# Designing an antibody against a Thermocrinis PepSY domain

The target is a PepSY domain-containing protein from Thermocrinis, possibly just one domain of it.

Target sequence: MMSWMLGMLIVGYALASDTCTGVISAEDAIRYARQYVGEVKSVHLSKNRHGECYYRVRGTEGSAVVDARDGKLLRFYRKR

Its site spans a helix, neighboring strands and loops. The binder is an antibody Fv, numbered sequentially along each chain.

Starting design: VH: EVQLVESGGGLIQPGGSLRLSCAASGLTIRDYAMSWVRQAPGKGLEWVSVLHASGSTYYAGSVKGRFTISRDNSKNTLYLQMNSLRAEDTAVYYCARLKGVRGLDVWGQGTTVTVSS VL: DIQMTQSPSSLSASVGDRVTITCRASQSIGDYLNWYQQKPGKAPKLLIYAASSLQSGVPSRFSGSGSGTDFTLTISSLQPEDFATYYCQQVDLSLTVTFGPGTKVDIK

Modelled complex:
Amino acid sequence: MMSWMLGMLIVGYALASDTCTGVISAEDAIRYARQYVGEVKSVHLSKNRHGECYYRVRGTEGSAVVDARDGKLLRFYRKR
Amino acid sequence: EVQLVESGGGLIQPGGSLRLSCAASGLTIRDYAMSWVRQAPGKGLEWVSVLHASGSTYYAGSVKGRFTISRDNSKNTLYLQMNSLRAEDTAVYYCARLKGVRGLDVWGQGTTVTVSS
Amino acid sequence: DIQMTQSPSSLSASVGDRVTITCRASQSIGDYLNWYQQKPGKAPKLLIYAASSLQSGVPSRFSGSGSGTDFTLTISSLQPEDFATYYCQQVDLSLTVTFGPGTKVDIK
């Protein structure tokens, strides 16, 4: 019981170093993206190869990539 | 019913300062990009500034450094602080909701600013 | 830095006429182009967005076309309430805006 809990804790520390911190909420990311993508279908928090966190928001009029710290639009892909 | 109502216009001397207000009802201004647009007497529309839902701000070159767009979410009110006013700032000032790239779909009635000696 | 031009600067037309107004951007703006109507003493009203999409509540005699640099607003049969000034407007992804100089449509 105790030994596998310590193993999970070590793995947890490694995974925690890869998480995004200091980010805006998913609700805020949706609010900021809605004016580009229309009705929101999904939101996903990711990290790029430079360690920069972003939200990808998909909607009825396209998809947007917003900076996870300040919500600025980084990319917009209008749906044709 | 969605409404935007501007106030705070008036007569001011060059170099003076004035703050415009735009009270919103029927929409929550923090959820939208909000913009100021002005129109000098007998002239066309000139975009002035935008405040994003995120809080990011952008300004026309003619007003950058002199004007500041802001909002008070608890009062559902947009502001335009205008400093170092010039004669060419004389215009009707409209506030409007910018519905993203789909344009300015809600407008106020405008408030008049006259900058004259 | 985008310059917007409109042609003509003014025109006179009769009720029932087909009216065509053009707008030109100094560089490609895709379909990020909107049209507005403004009557004297009134705030502008959005007519067309995304170059060709009709705003809710706008009569079907208004239509828009174009992409890239060249855009057209058409009024298929001019009505008495259509005498106004018409503005095109580009919007970019930072939500900054540039208006065209306007086209005044007067009664003949």

The target helix presents Arg31, Tyr32, Arg34, Gln35 and Tyr36. Leu74, Arg75, Phe76 and Arg78 lie in strands, and Glu61 and Leu73 in loops. Binder residues are labelled heavy or light; all others are the target's.

Every structure and outcome here is computed, and no binding has been measured. Each variant is compared with the baseline, the best design so far.

## Heavy K99R

Problem: Is predicted binding impaired by heavy K99R in CDR-H3?

Solution: No, it's preserved. Heavy Lys99 only grazes Gln35, while arginine forms a salt bridge with Glu61. Heavy Arg102, which already pairs with Glu61, now packs against it too, so the new bridge may be redundant. The baseline stays.

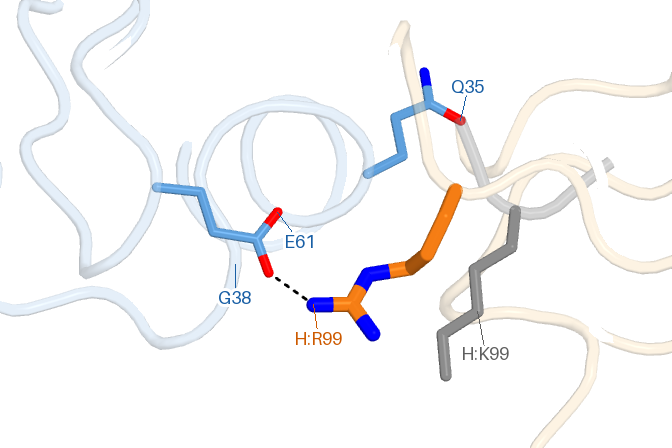
Heavy K99R near Gln35, Gly38 and Glu61, with the old side chain gray, the new one orange and target residues blue. Each close-up shows one of several predicted models, with close polar atoms joined by dashes; the discussion ignores those that don't recur across predictions.

## Light V97I

Problem: Does light V97I in CDR-L3 make the modelled binder stickier?

Solution: No, it is predicted to be far less sticky, and no reliable pose emerges. Light Val97 has no consistent target contact, so the contacts do not explain the loss. Valine stays.

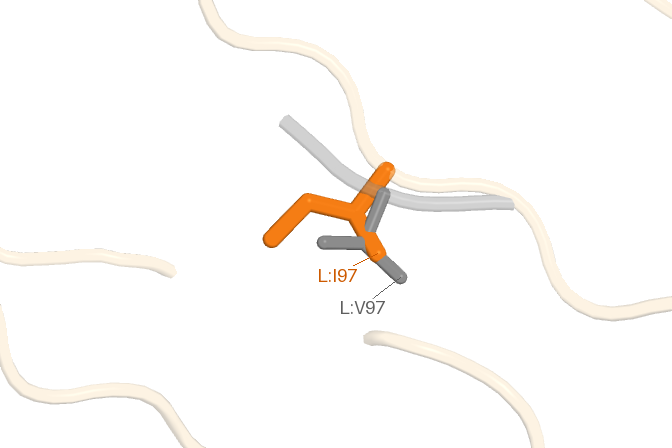
Light V97I laid onto the baseline pose, with no target residue close enough to draw.

## Heavy L98F and light L93R

Problem: The variant with heavy L98F (CDR-H3) and light L93R (CDR-L3) is predicted to bind about as well as the baseline. True or false?

Solution: False; predicted binding is worse, and the pose is uncertain. Heavy Leu98 makes no lasting target contact. Light Leu93 hydrogen-bonds to Tyr36 through its backbone and rests on Leu73 and Phe76, a greasy patch that may suit arginine poorly. Either mutation could be responsible, and neither is kept.

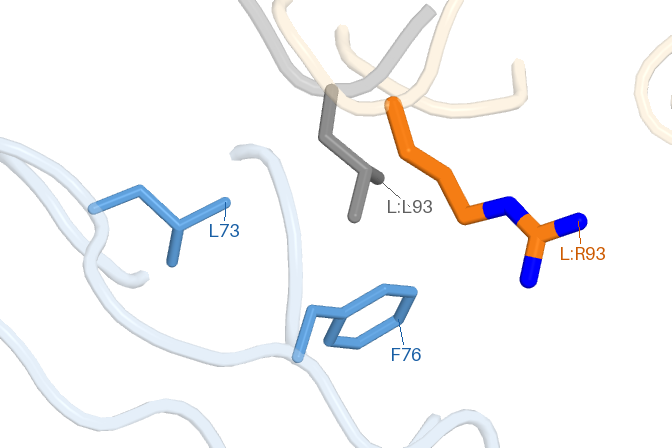
Light L93R laid onto the baseline pose beside Leu73 and Phe76.

## Heavy Y32W and light D92T

Problem: If we make heavy Y32W (CDR-H1) and light D92T (CDR-L3), do we lose predicted affinity?

Solution: No, we gain it in the model. Heavy Tyr32 just brushes Gln35, whereas tryptophan packs against Arg34, and a broad aromatic ring suits an arginine neighbor. Light position 92 has no stable target contact either way, and light Leu93 loses its packing on Phe76. Tryptophan is the more visible explanation, but the mutations are not tested separately. Both enter the baseline.

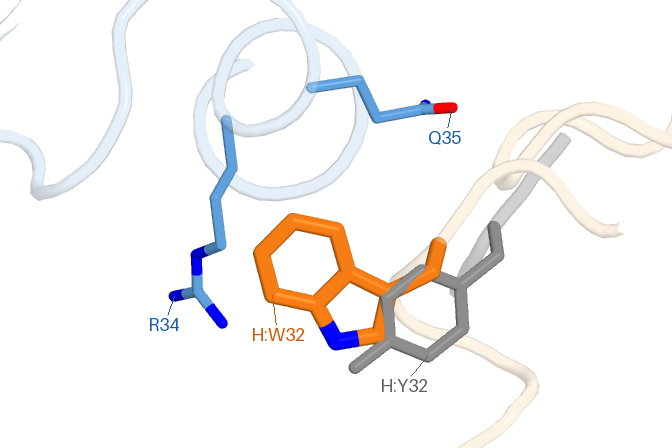
Heavy Y32W beside Arg34 and Gln35.

## Heavy D31E and A53Y

Problem: Do heavy D31E (CDR-H1) and A53Y (CDR-H2) impair predicted binding?

Solution: Yes, severely, and the model finds no convincing pose. In the baseline, heavy Asp31 packs on Arg31 and forms a salt bridge with Arg34, while heavy Ala53 sits against Arg31 and Tyr32. Both replacements are larger and may crowd the helix. Both are dropped.

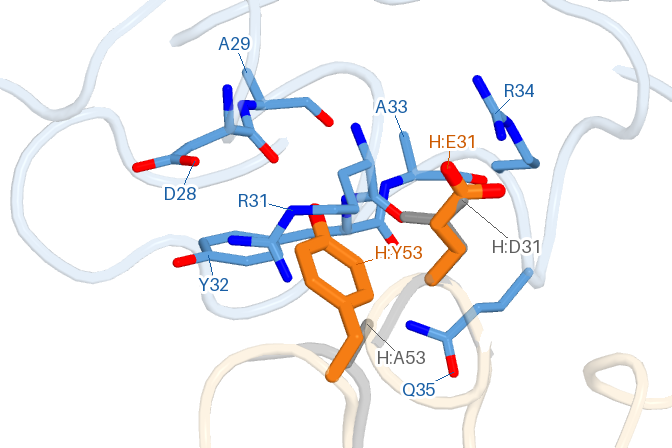
Heavy A53Y and D31E laid onto the baseline pose near Arg31, Tyr32, Arg34 and Gln35.

## Heavy A33N

Problem: Is the binder expected to be stickier with heavy A33N in CDR-H1?

Solution: No, it is predicted to be less sticky. Heavy Ala33 hardly meets Gln35 in this baseline. Asparagine hydrogen-bonds to Gln35 and Tyr36, and heavy Val101 gains packing on Phe76. However, heavy Trp32 leaves Arg34, and light Leu93 loses its backbone bond to Tyr36. These losses apparently outweigh the new bonds, so alanine stays.

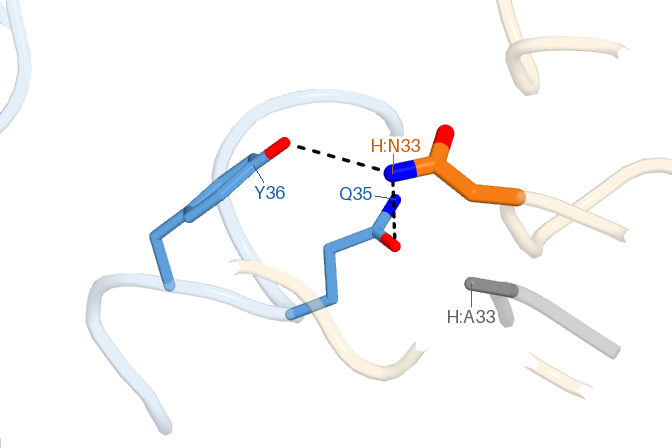
Heavy A33N beside Gln35 and Tyr36.

## Heavy D31E and G100D

Problem: Heavy D31E (CDR-H1) with G100D (CDR-H3) leaves predicted binding about equal to the baseline's. True or false?

Solution: False; computed binding is far worse, with no dependable pose. Glutamate lengthens the side chain that pairs with Arg34, and aspartate puts a charge where heavy Gly100 skims Gln35. D31E is a suspect, having now appeared in both this loss and an earlier one, but never alone. The baseline stands.

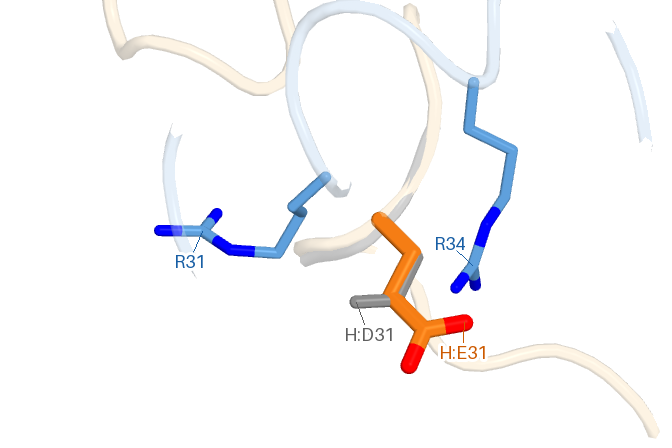
Heavy D31E laid onto the baseline pose beside Arg31 and Arg34.

## Light Y32F and L95Y

Problem: Do light Y32F (CDR-L1) and L95Y (CDR-L3) cost predicted affinity?

Solution: Yes, it falls sharply in the model, and the pose is unresolved. Light Tyr32 packs on Arg78, and light Leu95 on Tyr36. Removing the hydroxyl from one or adding bulk to the other could upset the fit. Neither is kept.

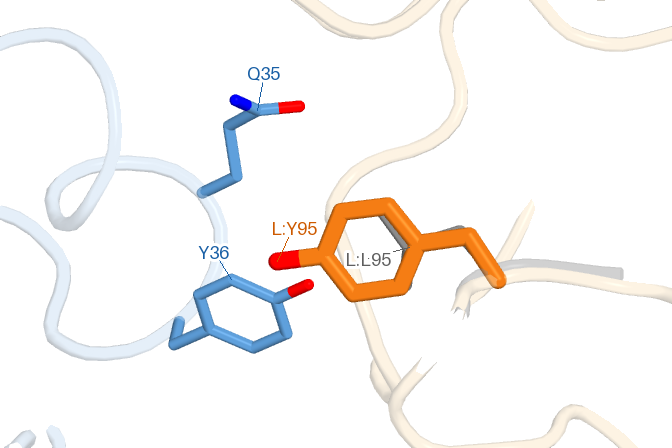
Light L95Y laid onto the baseline pose near Gln35 and Tyr36.

## Heavy G100L

Problem: Is predicted binding impaired by heavy G100L in CDR-H3?

Solution: Not at all; it's greatly enhanced. Where glycine scarcely reaches Gln35, leucine makes a backbone-to-backbone hydrogen bond with it and packs on Tyr36 and Phe76. The hydrophobic side chain probably fills space beside these rings.

Heavy Ala33 and Ala53 also gain contacts with Gln35, and heavy Val101 with Glu61, although light Tyr32 loses its packing on Arg78. This becomes the baseline.

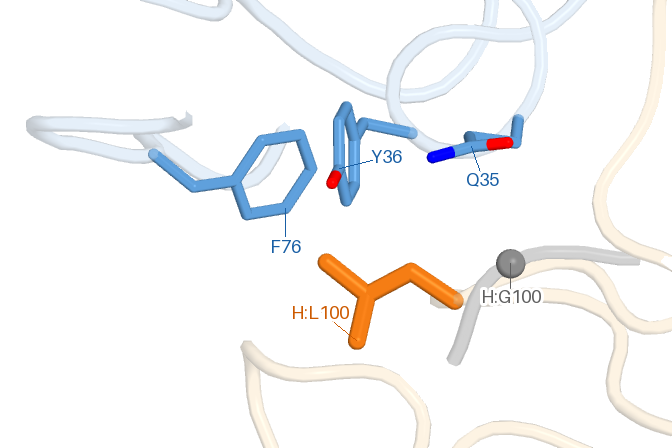
Heavy G100L beside Gln35, Tyr36 and Phe76.

## Heavy D31H and light L95R

Problem: Do heavy D31H (CDR-H1) and light L95R (CDR-L3) make the modelled binder stickier?

Solution: No, much less sticky by prediction. Histidine still packs on Arg31 but loses aspartate's salt bridge with Arg34. The new arginine gives up leucine's packing on Gln35 and Tyr36. The pose shifts, and heavy Ala33 and Ala53 lose their backbone bonds to Gln35. Both mutations plausibly contribute, and both are discarded.

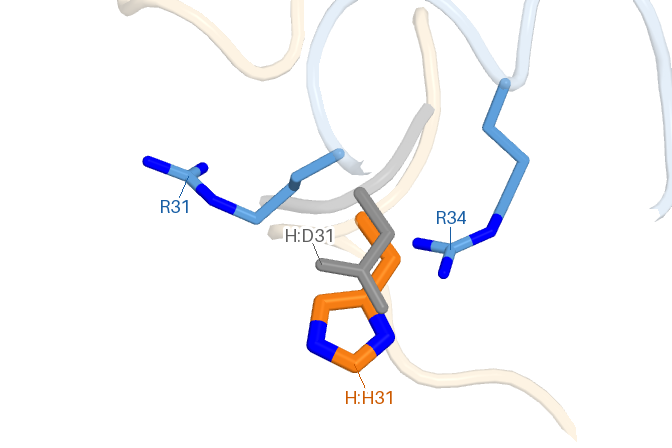
Heavy D31H beside Arg31 and Arg34.

## Heavy L100Y and light L93Y

Problem: The variant with heavy L100Y (CDR-H3) and light L93Y (CDR-L3) matches the baseline in predicted binding. True or false?

Solution: False; it is predicted to bind better. Heavy Tyr100 retains leucine's contacts with Gln35, Tyr36 and Phe76. Light Leu93 packs only on Leu73, while tyrosine also covers Arg75 and Phe76. It hydrogen-bonds to the Phe76 backbone, and its own backbone bonds to Tyr36.

Heavy His52 also gains a hydrogen bond to Gln35. A ring with a polar tip seems well suited to the strand, though neither mutation is isolated. Both join the baseline.

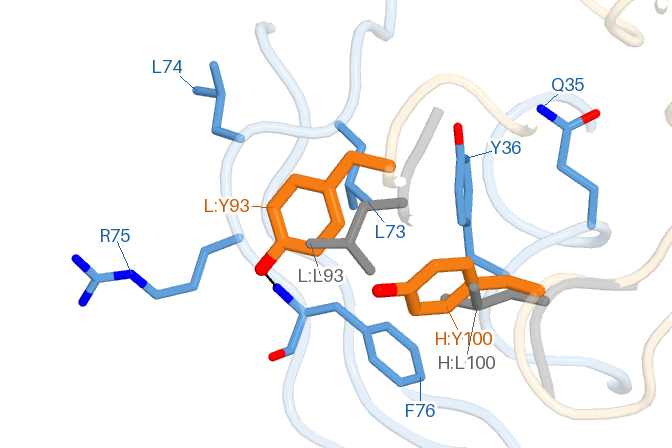
Light L93Y and heavy L100Y among Gln35, Tyr36, Leu73, Arg75 and Phe76.

## Heavy A33E and V101L

Problem: If we make heavy A33E (CDR-H1) and V101L (CDR-H3), do we lose predicted affinity?

Solution: Yes, a great deal in the model, which yields no trustworthy pose. Heavy Ala33 packs on Gln35 and bonds to it through its backbone, while heavy Val101 nestles against Glu61, Phe76 and Arg78. Either spot may lack room for a larger side chain. The baseline is unchanged.

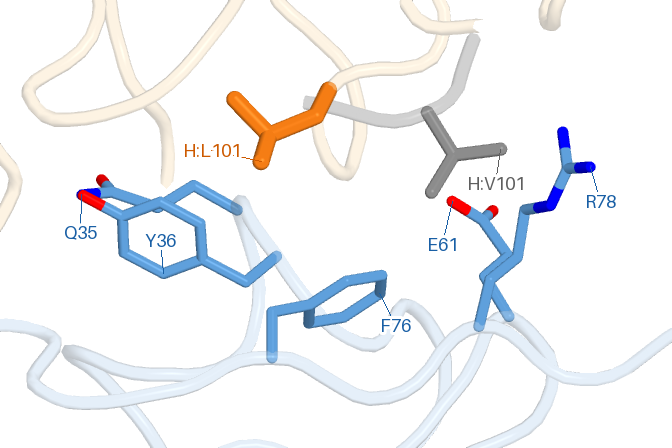
Heavy V101L laid onto the baseline pose near Glu61, Phe76 and Arg78.

## Heavy A53L and Y100F

Problem: Do heavy A53L (CDR-H2) and Y100F (CDR-H3) impair predicted binding?

Solution: Yes, greatly. Phenylalanine keeps tyrosine's contacts. Leucine packs on Arg31 and Gln35 and retains the backbone bond to Gln35, but loses alanine's backbone bond to Arg31 and packing on Tyr32. Heavy Asp31, Trp32 and Ala33 also lose helix contacts. This suggests crowding by leucine, without clearing Y100F. Neither is adopted.

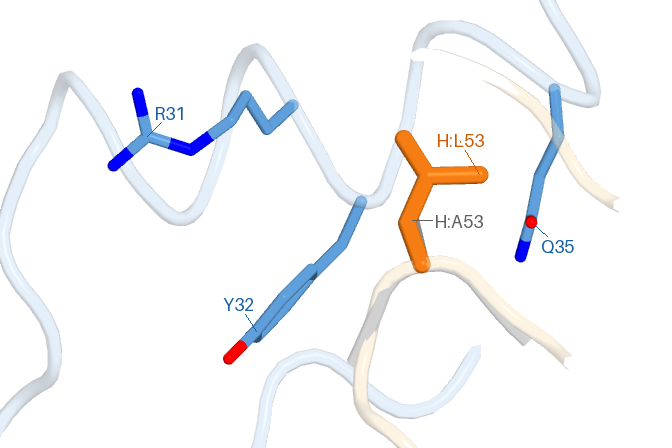
Heavy A53L beside Arg31, Tyr32 and Gln35.

## Heavy Y100I and V101Y

Problem: Is the binder expected to be stickier with heavy Y100I and V101Y in CDR-H3?

Solution: No, it is predicted to be far less sticky. Isoleucine preserves the contacts at heavy position 100. Tyrosine keeps valine's contact with Glu61 but trades Phe76 and Arg78 for Gln35, Tyr36 and Gly38.

Light Tyr32 regains Arg78, yet heavy His52 and Ala53 lose their bonds to Gln35, and heavy Lys99 loses a salt bridge with Glu61. The new ring may displace its neighbors, though isoleucine could contribute. The baseline stays.

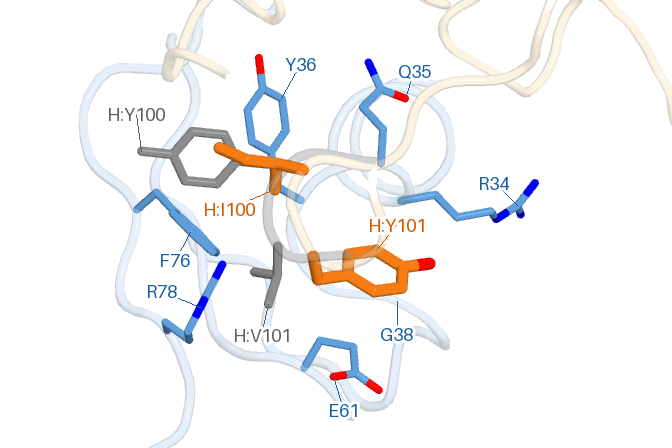
Heavy V101Y and Y100I among Gln35, Tyr36, Gly38, Glu61, Phe76 and Arg78.

## Heavy H52S

Problem: Heavy H52S in CDR-H2 leaves predicted binding about the same. True or false?

Solution: False; modelled binding is worse. Heavy His52 hydrogen-bonds to Gln35, which serine only grazes, probably because it is too short. Heavy Arg30 and Ala53 also lose backbone bonds to Arg31. Moving the framework's heavy Arg71 away from the like-charged Arg31 does not make up for this. Histidine stays.

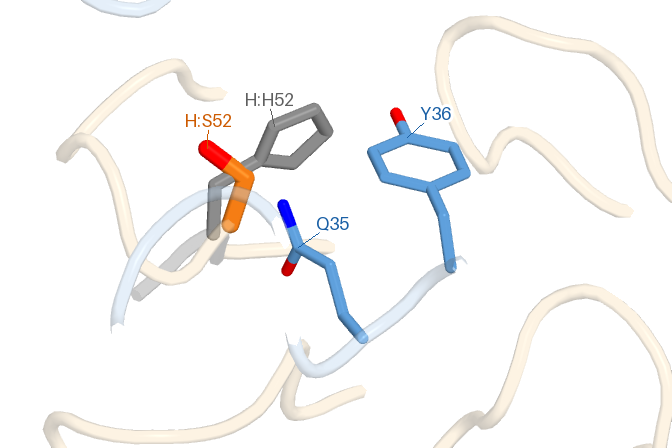
Heavy H52S near Gln35 and Tyr36.

## What this target wants

The best design carries heavy Y32W and G100Y with light D92T and L93Y. It is predicted to bind far better than the start, with a confidently modelled interface.

Final design: VH: EVQLVESGGGLIQPGGSLRLSCAASGLTIRDWAMSWVRQAPGKGLEWVSVLHASGSTYYAGSVKGRFTISRDNSKNTLYLQMNSLRAEDTAVYYCARLKYVRGLDVWGQGTTVTVSS VL: DIQMTQSPSSLSASVGDRVTITCRASQSIGDYLNWYQQKPGKAPKLLIYAASSLQSGVPSRFSGSGSGTDFTLTISSLQPEDFATYYCQQVTYSLTVTFGPGTKVDIK

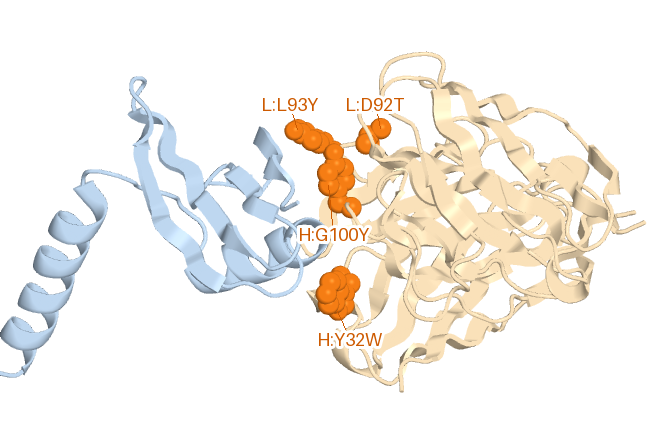
The final complex, with the target pale blue, the binder pale orange and side chains that differ from the start as orange spheres.

The predictions favor a close fit around Gln35, with hydrogen bonds from heavy His52 and the backbones of heavy Ala33, Ala53 and Tyr100. The clearest single gain comes from a hydrophobic side chain at heavy position 100, against Tyr36 and Phe76. The best design adds light Tyr93 across the strand, heavy Trp32 against Arg34, and compact nonpolar packing from heavy Val101 and light Leu95.

Complementary charges complete the modelled interface: heavy Asp31 pairs with Arg34, heavy Lys99 with Glu61, and light Asp31 with Arg78.

The predictions disfavor enlarging heavy Ala33, shortening heavy His52, and swapping light Val97 for isoleucine. On the weaker evidence of paired mutations, they also discourage bulk at heavy positions 53 and 101, replacing heavy Asp31 or light Leu95, and charge at heavy position 100 or light position 93. New contacts seem most useful when the existing hold on the helix survives.